# Mutating a minibinder against a PemK/MazF family toxin

The target is a PemK/MazF family toxin of a type II toxin-antitoxin system, from unclassified Candidatus Riflebacteria. Its binding site consists mostly of strands and loops.

Target sequence: MTRIKRGSVVLVEVVFSSGFGAKLRPALVISTSEYNKNRGEVIVSGITSNTKQLHDGDTVISEWEKAGLKVPSLATAILQTVKKDRIQKCLGQIDELDFARIEKNISAVIGFSIADKK

Starting minibinder, 93 residues: DEDEDEGDEKELKKLFKIFKRLQKLIKRLQKLFKDEDDDEEIFIKQLKKASKNGEKIYKAYKKKKDKKFLDDFAEMLDYMEDLIAWILASKKQ

In silico complex, binder last:
Amino acid sequence: MTRIKRGSVVLVEVVFSSGFGAKLRPALVISTSEYNKNRGEVIVSGITSNTKQLHDGDTVISEWEKAGLKVPSLATAILQTVKKDRIQKCLGQIDELDFARIEKNISAVIGFSIADKK
Amino acid sequence: DEDEDEGDEKELKKLFKIFKRLQKLIKRLQKLFKDEDDDEEIFIKQLKKASKNGEKIYKAYKKKKDKKFLDDFAEMLDYMEDLIAWILASKKQ
Repeated sequence: MTRIKRGSVVLVEVVFSSGFGAKLRPALVISTSEYNKNRGEVIVSGITSNTKQLHDGDTVISEWEKAGLKVPSLATAILQTVKKDRIQKCLGQIDELDFARIEKNISAVIGFSIADKK
Repeated sequence: DEDEDEGDEKELKKLFKIFKRLQKLIKRLQKLFKDEDDDEEIFIKQLKKASKNGEKIYKAYKKKKDKKFLDDFAEMLDYMEDLIAWILASKKQ
């Protein structure tokens, strides 16, 4: 199967409130190869198609189609650690320029200093 | 002030009609995309799971009358429509 790595755009299974069923949600893998290799989990940032409301840490994905998404989408700063077996499919890879902007916006929200340069 | 149960039952009937239409469409999509592409197969499988779980949610609502199940049923239908849109977009190339 396709390798899951930093920058992979994936579909993650999320259970409904009733416990009856689940849906697939897109997400961006942000954890490093070393983290992913040594653990049973990866760290992801949620992806949403709600491009009309921007929250702190949101980044519009310019090359969403090339990343394997079917509609215009945002990368959020909503981070989750998910087990690898909840990843059902890899849709593609985020564009390098999009990822750089996503990294900057997430870093600002979690308080890392790498957001200083613009 | 009318009974909220009457409004919820009216909404349930509307959603159930949509649900049955989507179940019928899933059968057609299965026929059209019979294992031609692995990518589309995962979405068809998810549609089949959603159909079965929609029936479970419907039955749970009928038994318990908890609005939470009605809300989940509506969300399940939206999800089924999204999956269908993804399948159709993938075919278009």

All structures and binding outcomes here were computed, not measured. Each step mutated the binder's best design so far, the incumbent, and was compared with it. Residues belong to the binder unless labelled as the target's.

## Step 1: p.Gln46Val + p.Trp86Gln

Gln46, in helix 2, lay against target Leu24, and Trp86, in helix 3, against target Lys70. The variant ranked lower. It could not be placed reliably on the target; losing the broad indole surface may have contributed.

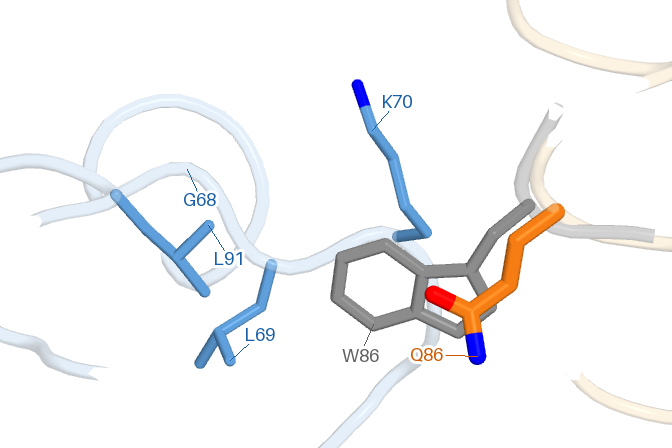
p.Trp86Gln overlaid on the earlier pose near target Leu69, Lys70 and Leu91, with the old side chain gray, the new orange and target residues blue. Here and below, any dashes link polar atoms that lie close in one sampled model; the discussion ignores those that don't recur across predictions.

## Step 2: p.Ile57Met + p.Ala60Val

In helix 2, Ile57 touched target Phe20, which Ala60 only grazed. Computed binding went up, and the variant became the incumbent. Met57 reached both target Phe16 and Phe20, while Val60 made no lasting contact. Lys68 also gained target Ser18, and Asp72 target Phe16. Flexible methionine plausibly fitted between the aromatic rings, though neither mutation was tested alone.

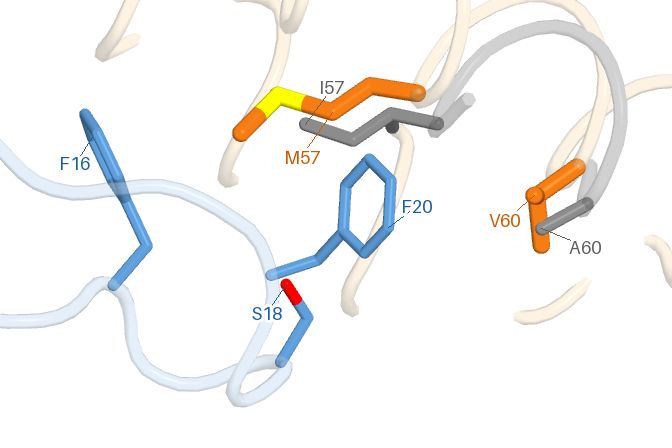
p.Ile57Met + p.Ala60Val beside target Phe16, Ser18 and Phe20.

## Step 3: p.Phe69Tyr + p.Tyr79Leu

In helix 3, Phe69 met target Ser18 and Phe20, while Tyr79 rested on target Lys23 and hydrogen-bonded to the target's Leu24 backbone. The predicted loss was large, with no dependable pose. Leucine's side chain cannot form that bond, which was one possible cause.

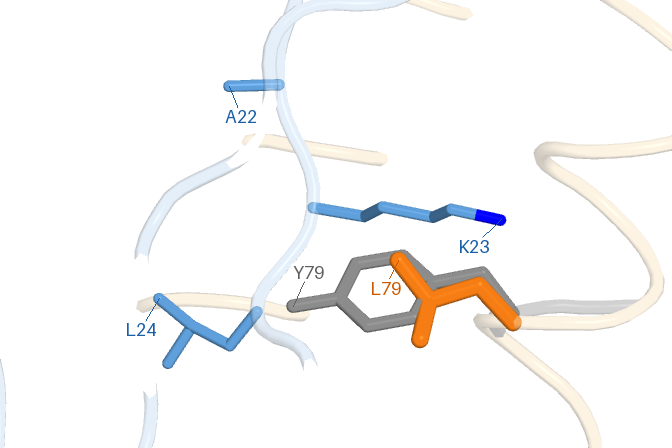
p.Tyr79Leu overlaid on the earlier pose near target Lys23 and Leu24.

## Step 4: p.Phe43Tyr + p.Trp86Phe

Phe43, in helix 2, touched target Leu11; Trp86 now spanned target Leu69, Lys70 and Leu91. Computed binding went down. Tyr43 kept its contact and Lys49 gained a salt bridge to target Glu13, but Phe86 retained only target Lys70. The smaller ring probably could not cover the leucines.

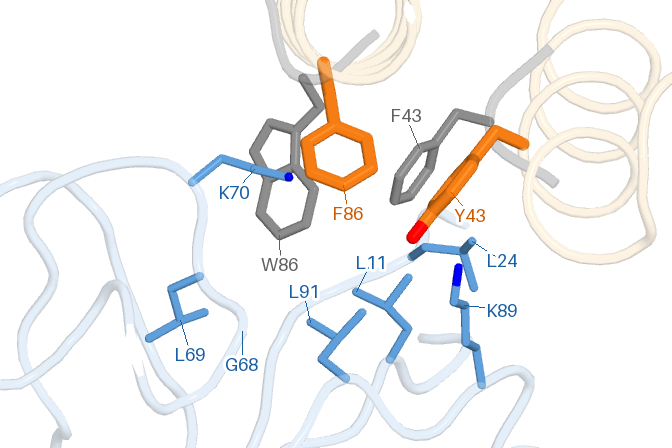
p.Phe43Tyr + p.Trp86Phe with target Leu11, Leu69, Lys70 and Leu91.

## Step 5: p.Tyr79His + p.Asp82Phe

Tyr79 held its backbone hydrogen bond, while nearby Asp82 had no regular partner. This pair ranked lower. His79 preserved the bond and touched target Lys23 and Leu24, and Phe82 reached target Leu11, so the contacts did not explain the loss.

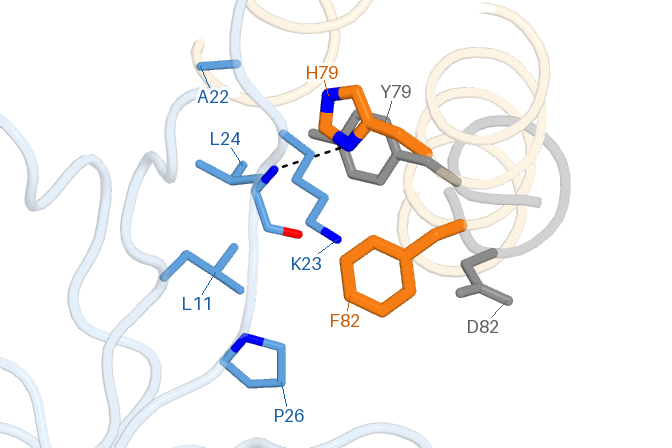
p.Tyr79His + p.Asp82Phe near target Leu11, Lys23 and Leu24.

## Step 6: p.Asp72Lys + p.Trp86Tyr

Asp72, in helix 3, touched target Phe16 and hydrogen-bonded to target Ser17 and Ser18; Trp86 covered its leucine and lysine patch. Computed binding fell sharply, and the pose became uncertain. Lysine cannot accept hydrogen bonds as a carboxylate does, and tyrosine is smaller than tryptophan; either could have mattered.

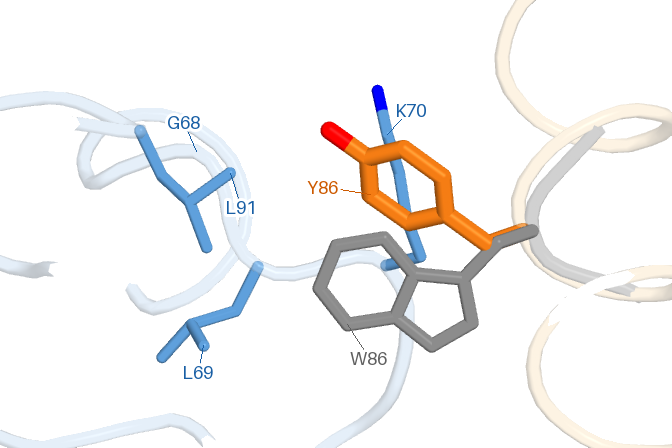
p.Trp86Tyr overlaid on the earlier pose near target Leu69, Lys70 and Leu91.

## Step 7: p.Lys56Tyr + p.Glu75Phe

Lys56, in helix 2, contacted target Phe20. Glu75, in helix 3, touched target Phe16 and formed a salt bridge with target Lys23. The result was a predicted loss. Both new rings kept the aromatic contacts, but the salt bridge vanished. That may have contributed, as may the fit of Tyr56.

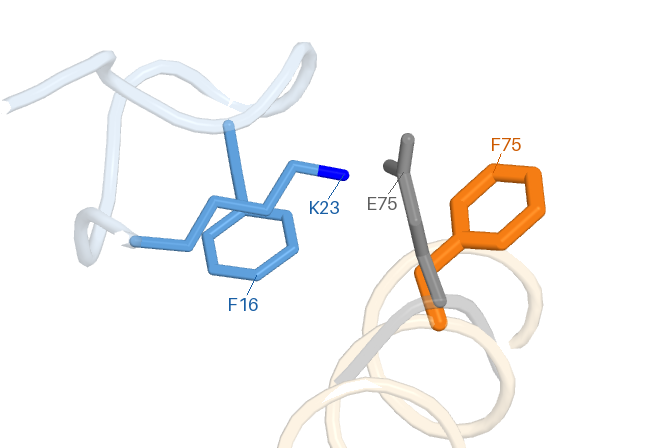
p.Glu75Phe beside target Phe16 and Lys23.

## Step 8: p.Phe43Ala + p.Tyr79Arg

Phe43 covered target Leu11, and Tyr79 lay along target Lys23. The variant ranked far lower and had no trustworthy placement. Alanine probably left the leucine uncovered, while arginine would bring positive charge beside a lysine.

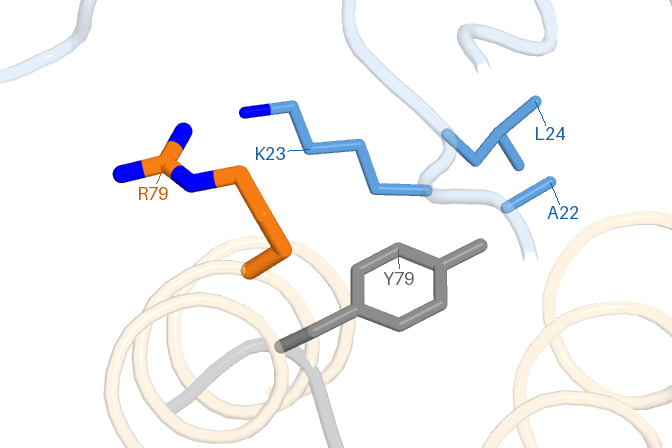
p.Tyr79Arg near target Ala22, Lys23 and Leu24.

## Step 9: p.Glu11Lys + p.Met57Phe

Glu11, in helix 1, had no consistent target contact; Met57 touched target Phe16 and Phe20. The ranking hardly moved, and the incumbent stayed. Lys11 remained unengaged and Phe57 kept both partners, suggesting that either hydrophobic side chain served. Asp39 no longer packed against target Lys89, nor Lys68 against target Ser18.

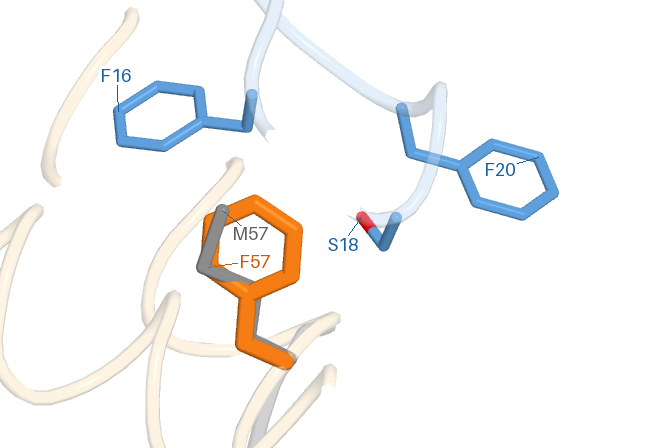
p.Met57Phe near target Phe16 and Phe20, with the old binder overlaid on the new pose.

## Step 10: p.Asp39Trp + p.Asp72Phe

Asp39, in helix 2, formed a salt bridge with target Lys89, and Asp72 bonded to the target's serines. Computed binding dropped, leaving no reliable pose. Both polar interactions presumably went with the carboxylates.

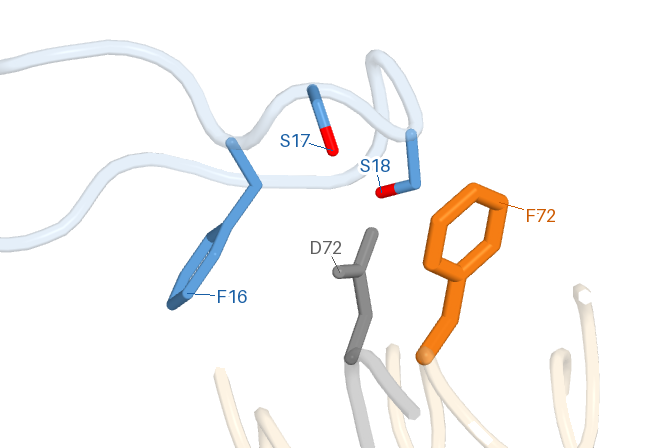
p.Asp72Phe beside target Phe16, Ser17 and Ser18.

## Step 11: p.Phe69Asn + p.Tyr79Phe

Phe69 sat against target Ser18 and Phe20, and Tyr79 bonded to the target's Leu24 backbone. A large predicted loss followed, with the binder's position unresolved. Asparagine offers little nonpolar surface and phenylalanine lacks the hydroxyl, so both mutations were plausible causes.

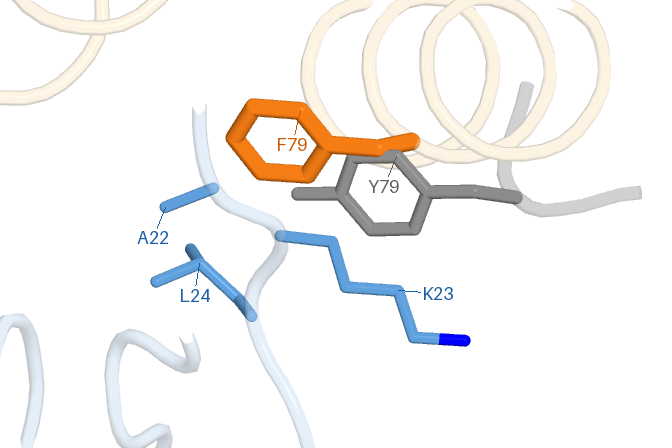
p.Tyr79Phe near target Lys23 and Leu24.

## Step 12: p.Ile42Asp + p.Asp72Gln

Ile42, in helix 2, leaned on target Gln88 and Lys89, while Asp72 engaged the serine loop. The pair ranked much lower, without a credible pose. Aspartate may have been too short and polar to replace isoleucine's packing, and neutral glutamine may have held the serines less well.

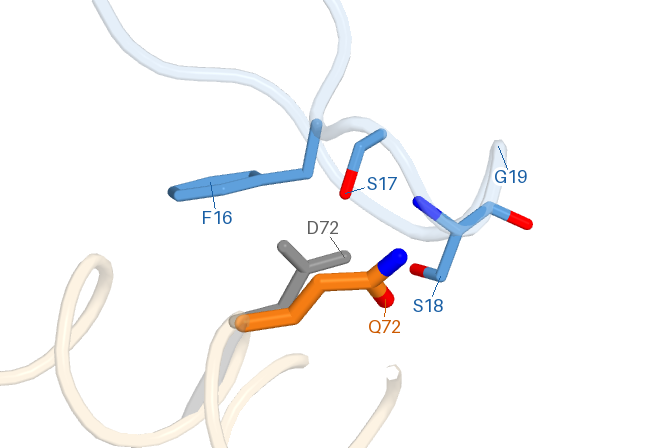
p.Asp72Gln overlaid on the earlier pose near target Phe16, Ser17 and Ser18.

## Step 13: p.Ile42Phe + p.Lys56Met

Ile42 touched target Gln88 and Lys89, and Lys56 touched target Phe20. A predicted gain made this the new incumbent. Phe42 kept both partners and added target Leu24, while Met56 stayed on target Phe20. The ring's extra reach probably helped, although the uncharged methionine may have shared the credit.

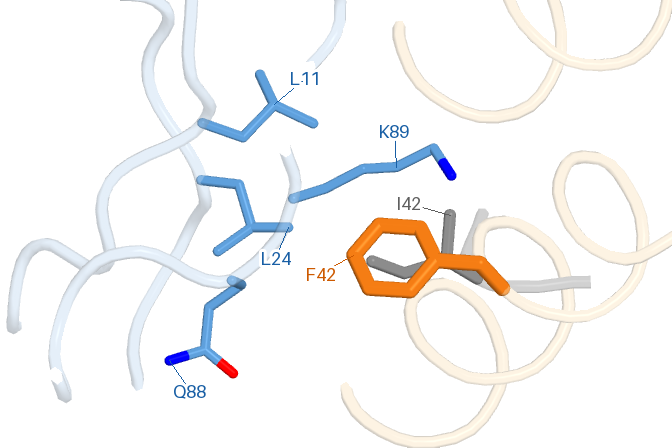
p.Ile42Phe among target Leu24, Gln88 and Lys89.

## Step 14: p.Asp72Glu + p.Tyr79Phe

Asp72 bonded to the side chains and backbone of target Ser17 and Ser18; Tyr79 touched target Lys23 and Leu24, bonding to the latter's backbone. Computed binding declined. Glu72 kept its interactions and Phe79 its packing, but the bond to target Leu24 disappeared, a likely cost. Elsewhere, Val60 gained target Phe20, Phe69 lost it, and Met76 gained target Gly21.

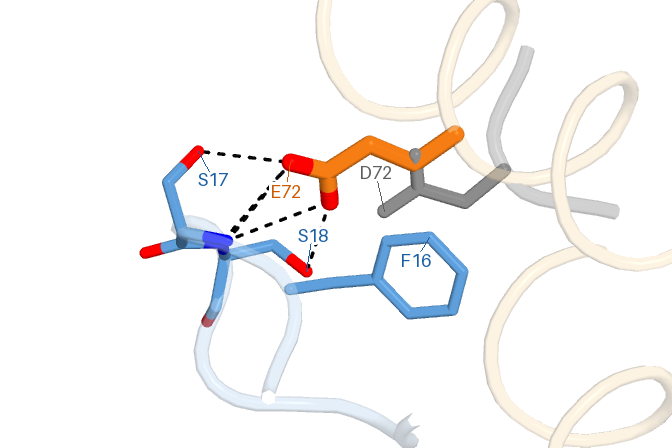
p.Asp72Glu beside target Phe16, Ser17 and Ser18.

## Step 15: p.Phe42Val + p.Asp72Phe

Phe42 spanned target Leu24, Gln88 and Lys89, and Asp72 held the serine loop. The predicted loss was steep, and no convincing pose emerged. Valine probably lacked the reach, and phenylalanine could not supply the hydrogen bonds.

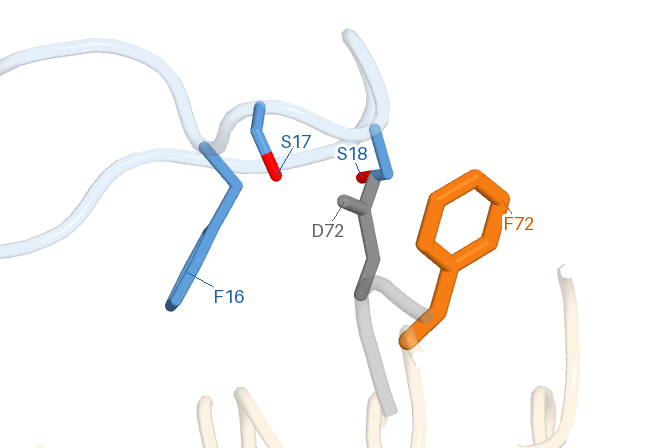
p.Asp72Phe with target Phe16, Ser17 and Ser18.

## Step 16: p.Met56Val + p.Glu75Trp

Met56 touched target Phe20; Glu75 met target Phe16 and paired with target Lys23. Computed binding was essentially unchanged, so the incumbent remained. Val56 and Trp75 kept the aromatic contacts without the salt bridge. The bridge thus seemed dispensable here, perhaps offset by tryptophan's large surface.

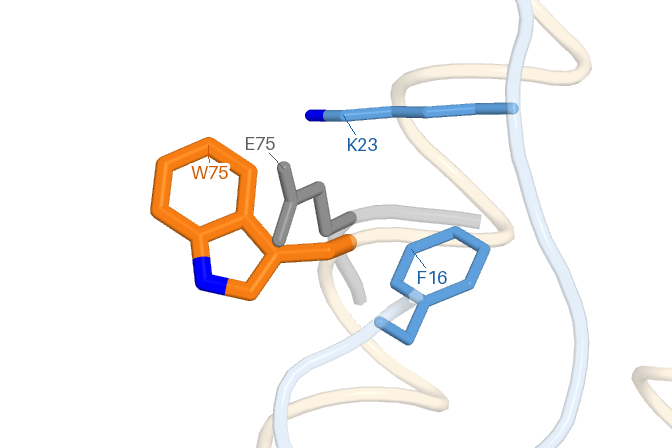
p.Glu75Trp beside target Phe16 and Lys23.

## Step 17: p.Met76Ala + p.Ala85Ile

In helix 3, Met76 lay against target Phe16, while Ala85 had no persistent contact. The variant ranked higher and became the incumbent. Ala76 still touched target Phe16, Ile85 brushed target Val71, and Asp72 gained packing against target Ser17. Less bulk may have let the loop settle closer, but the mutations were not separated.

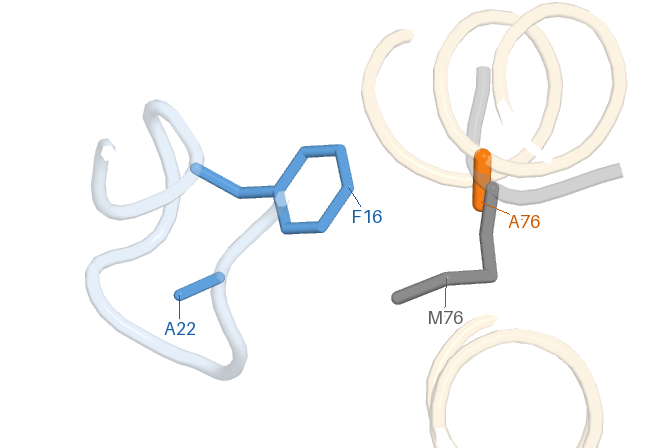
p.Met76Ala near target Phe16 and Ala22.

## Step 18: p.Phe42Met + p.Glu75Ile

Phe42 contacted target Leu24 and Lys89; Glu75 touched target Phe16 and Lys23, forming its salt bridge. Computed binding went down heavily. Met42 lost target Leu24, and Ile75 kept its packing but not the bridge. Since step 16 had tolerated losing that bridge, the missing ring or isoleucine's branched shape seemed likelier causes.

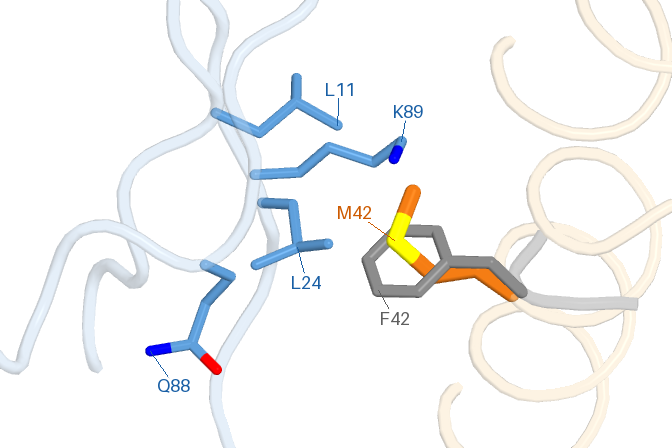
p.Phe42Met near target Leu24, Gln88 and Lys89.

## Step 19: p.Asn53Ala + p.Lys64Thr

In helix 2, Asn53 touched target Phe20, and Lys64 had no stable partner. The variant ranked about level and was not adopted. Ala53 only skimmed target Phe20 and Gly21, and Thr64 stayed unengaged. New packing of Val60 against target Phe20 and Asp72 against target Ser18 may have compensated.

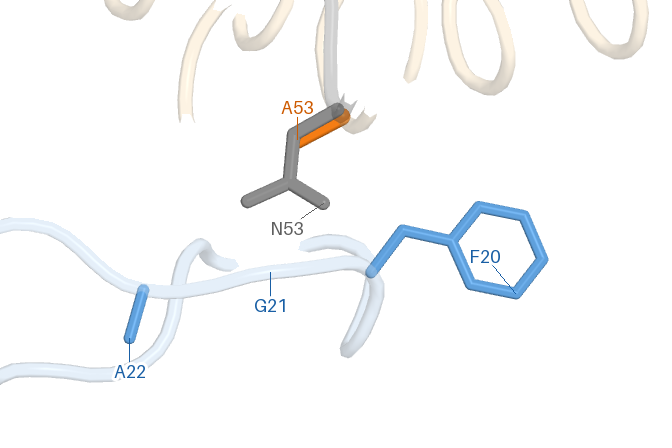
p.Asn53Ala near target Phe20 and Gly21.

## The resulting design

The best design came from step 17 and carried p.Ile42Phe + p.Lys56Met + p.Ile57Met + p.Ala60Val + p.Met76Ala + p.Ala85Ile. It ranked far higher than the start, with a confidently predicted interface.

Final sequence: DEDEDEGDEKELKKLFKIFKRLQKLIKRLQKLFKDEDDDEEFFIKQLKKASKNGEMMYKVYKKKKDKKFLDDFAEALDYMEDLIIWILASKKQ

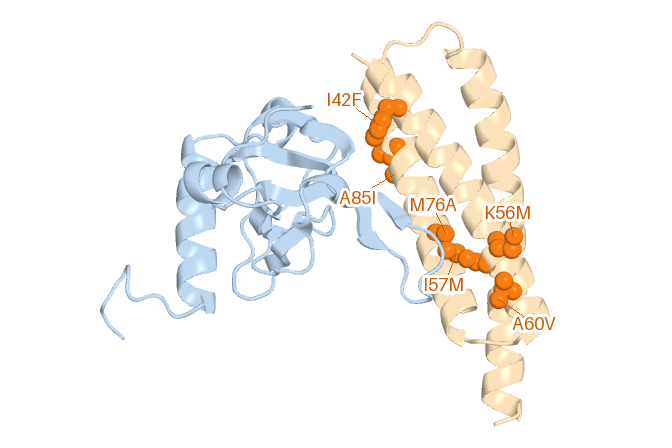
The final complex, with the target pale blue, the binder pale orange and side chains differing from the start as orange spheres.

## What the predictions favor against this target

On helix 2, the predictions favored an aromatic ring at 42 reaching target Leu24, Phe43 against target Leu11, and hydrophobic side chains at 56 and 57 by target Phe20, with 57 also reaching target Phe16. Asp39 supplied a salt bridge to target Lys89.

On helix 3, they favored Asp72 bonding to target Ser17 and Ser18, Phe69 beside that loop, Tyr79 bonding to the target's Leu24 backbone, and Trp86 covering target Leu69, Lys70 and Leu91. Alanine sufficed at 76. Glu75 paired with target Lys23, though tryptophan was tolerated there, and Asp82 paired with target Arg25 in the final model.

The changes to avoid were smaller or charged residues at 42, loss of the carboxylate at 72, and replacement of Phe43, Phe69, Tyr79 or Trp86, even by other aromatics. Because all mutations came in pairs, these individual preferences remain inferences.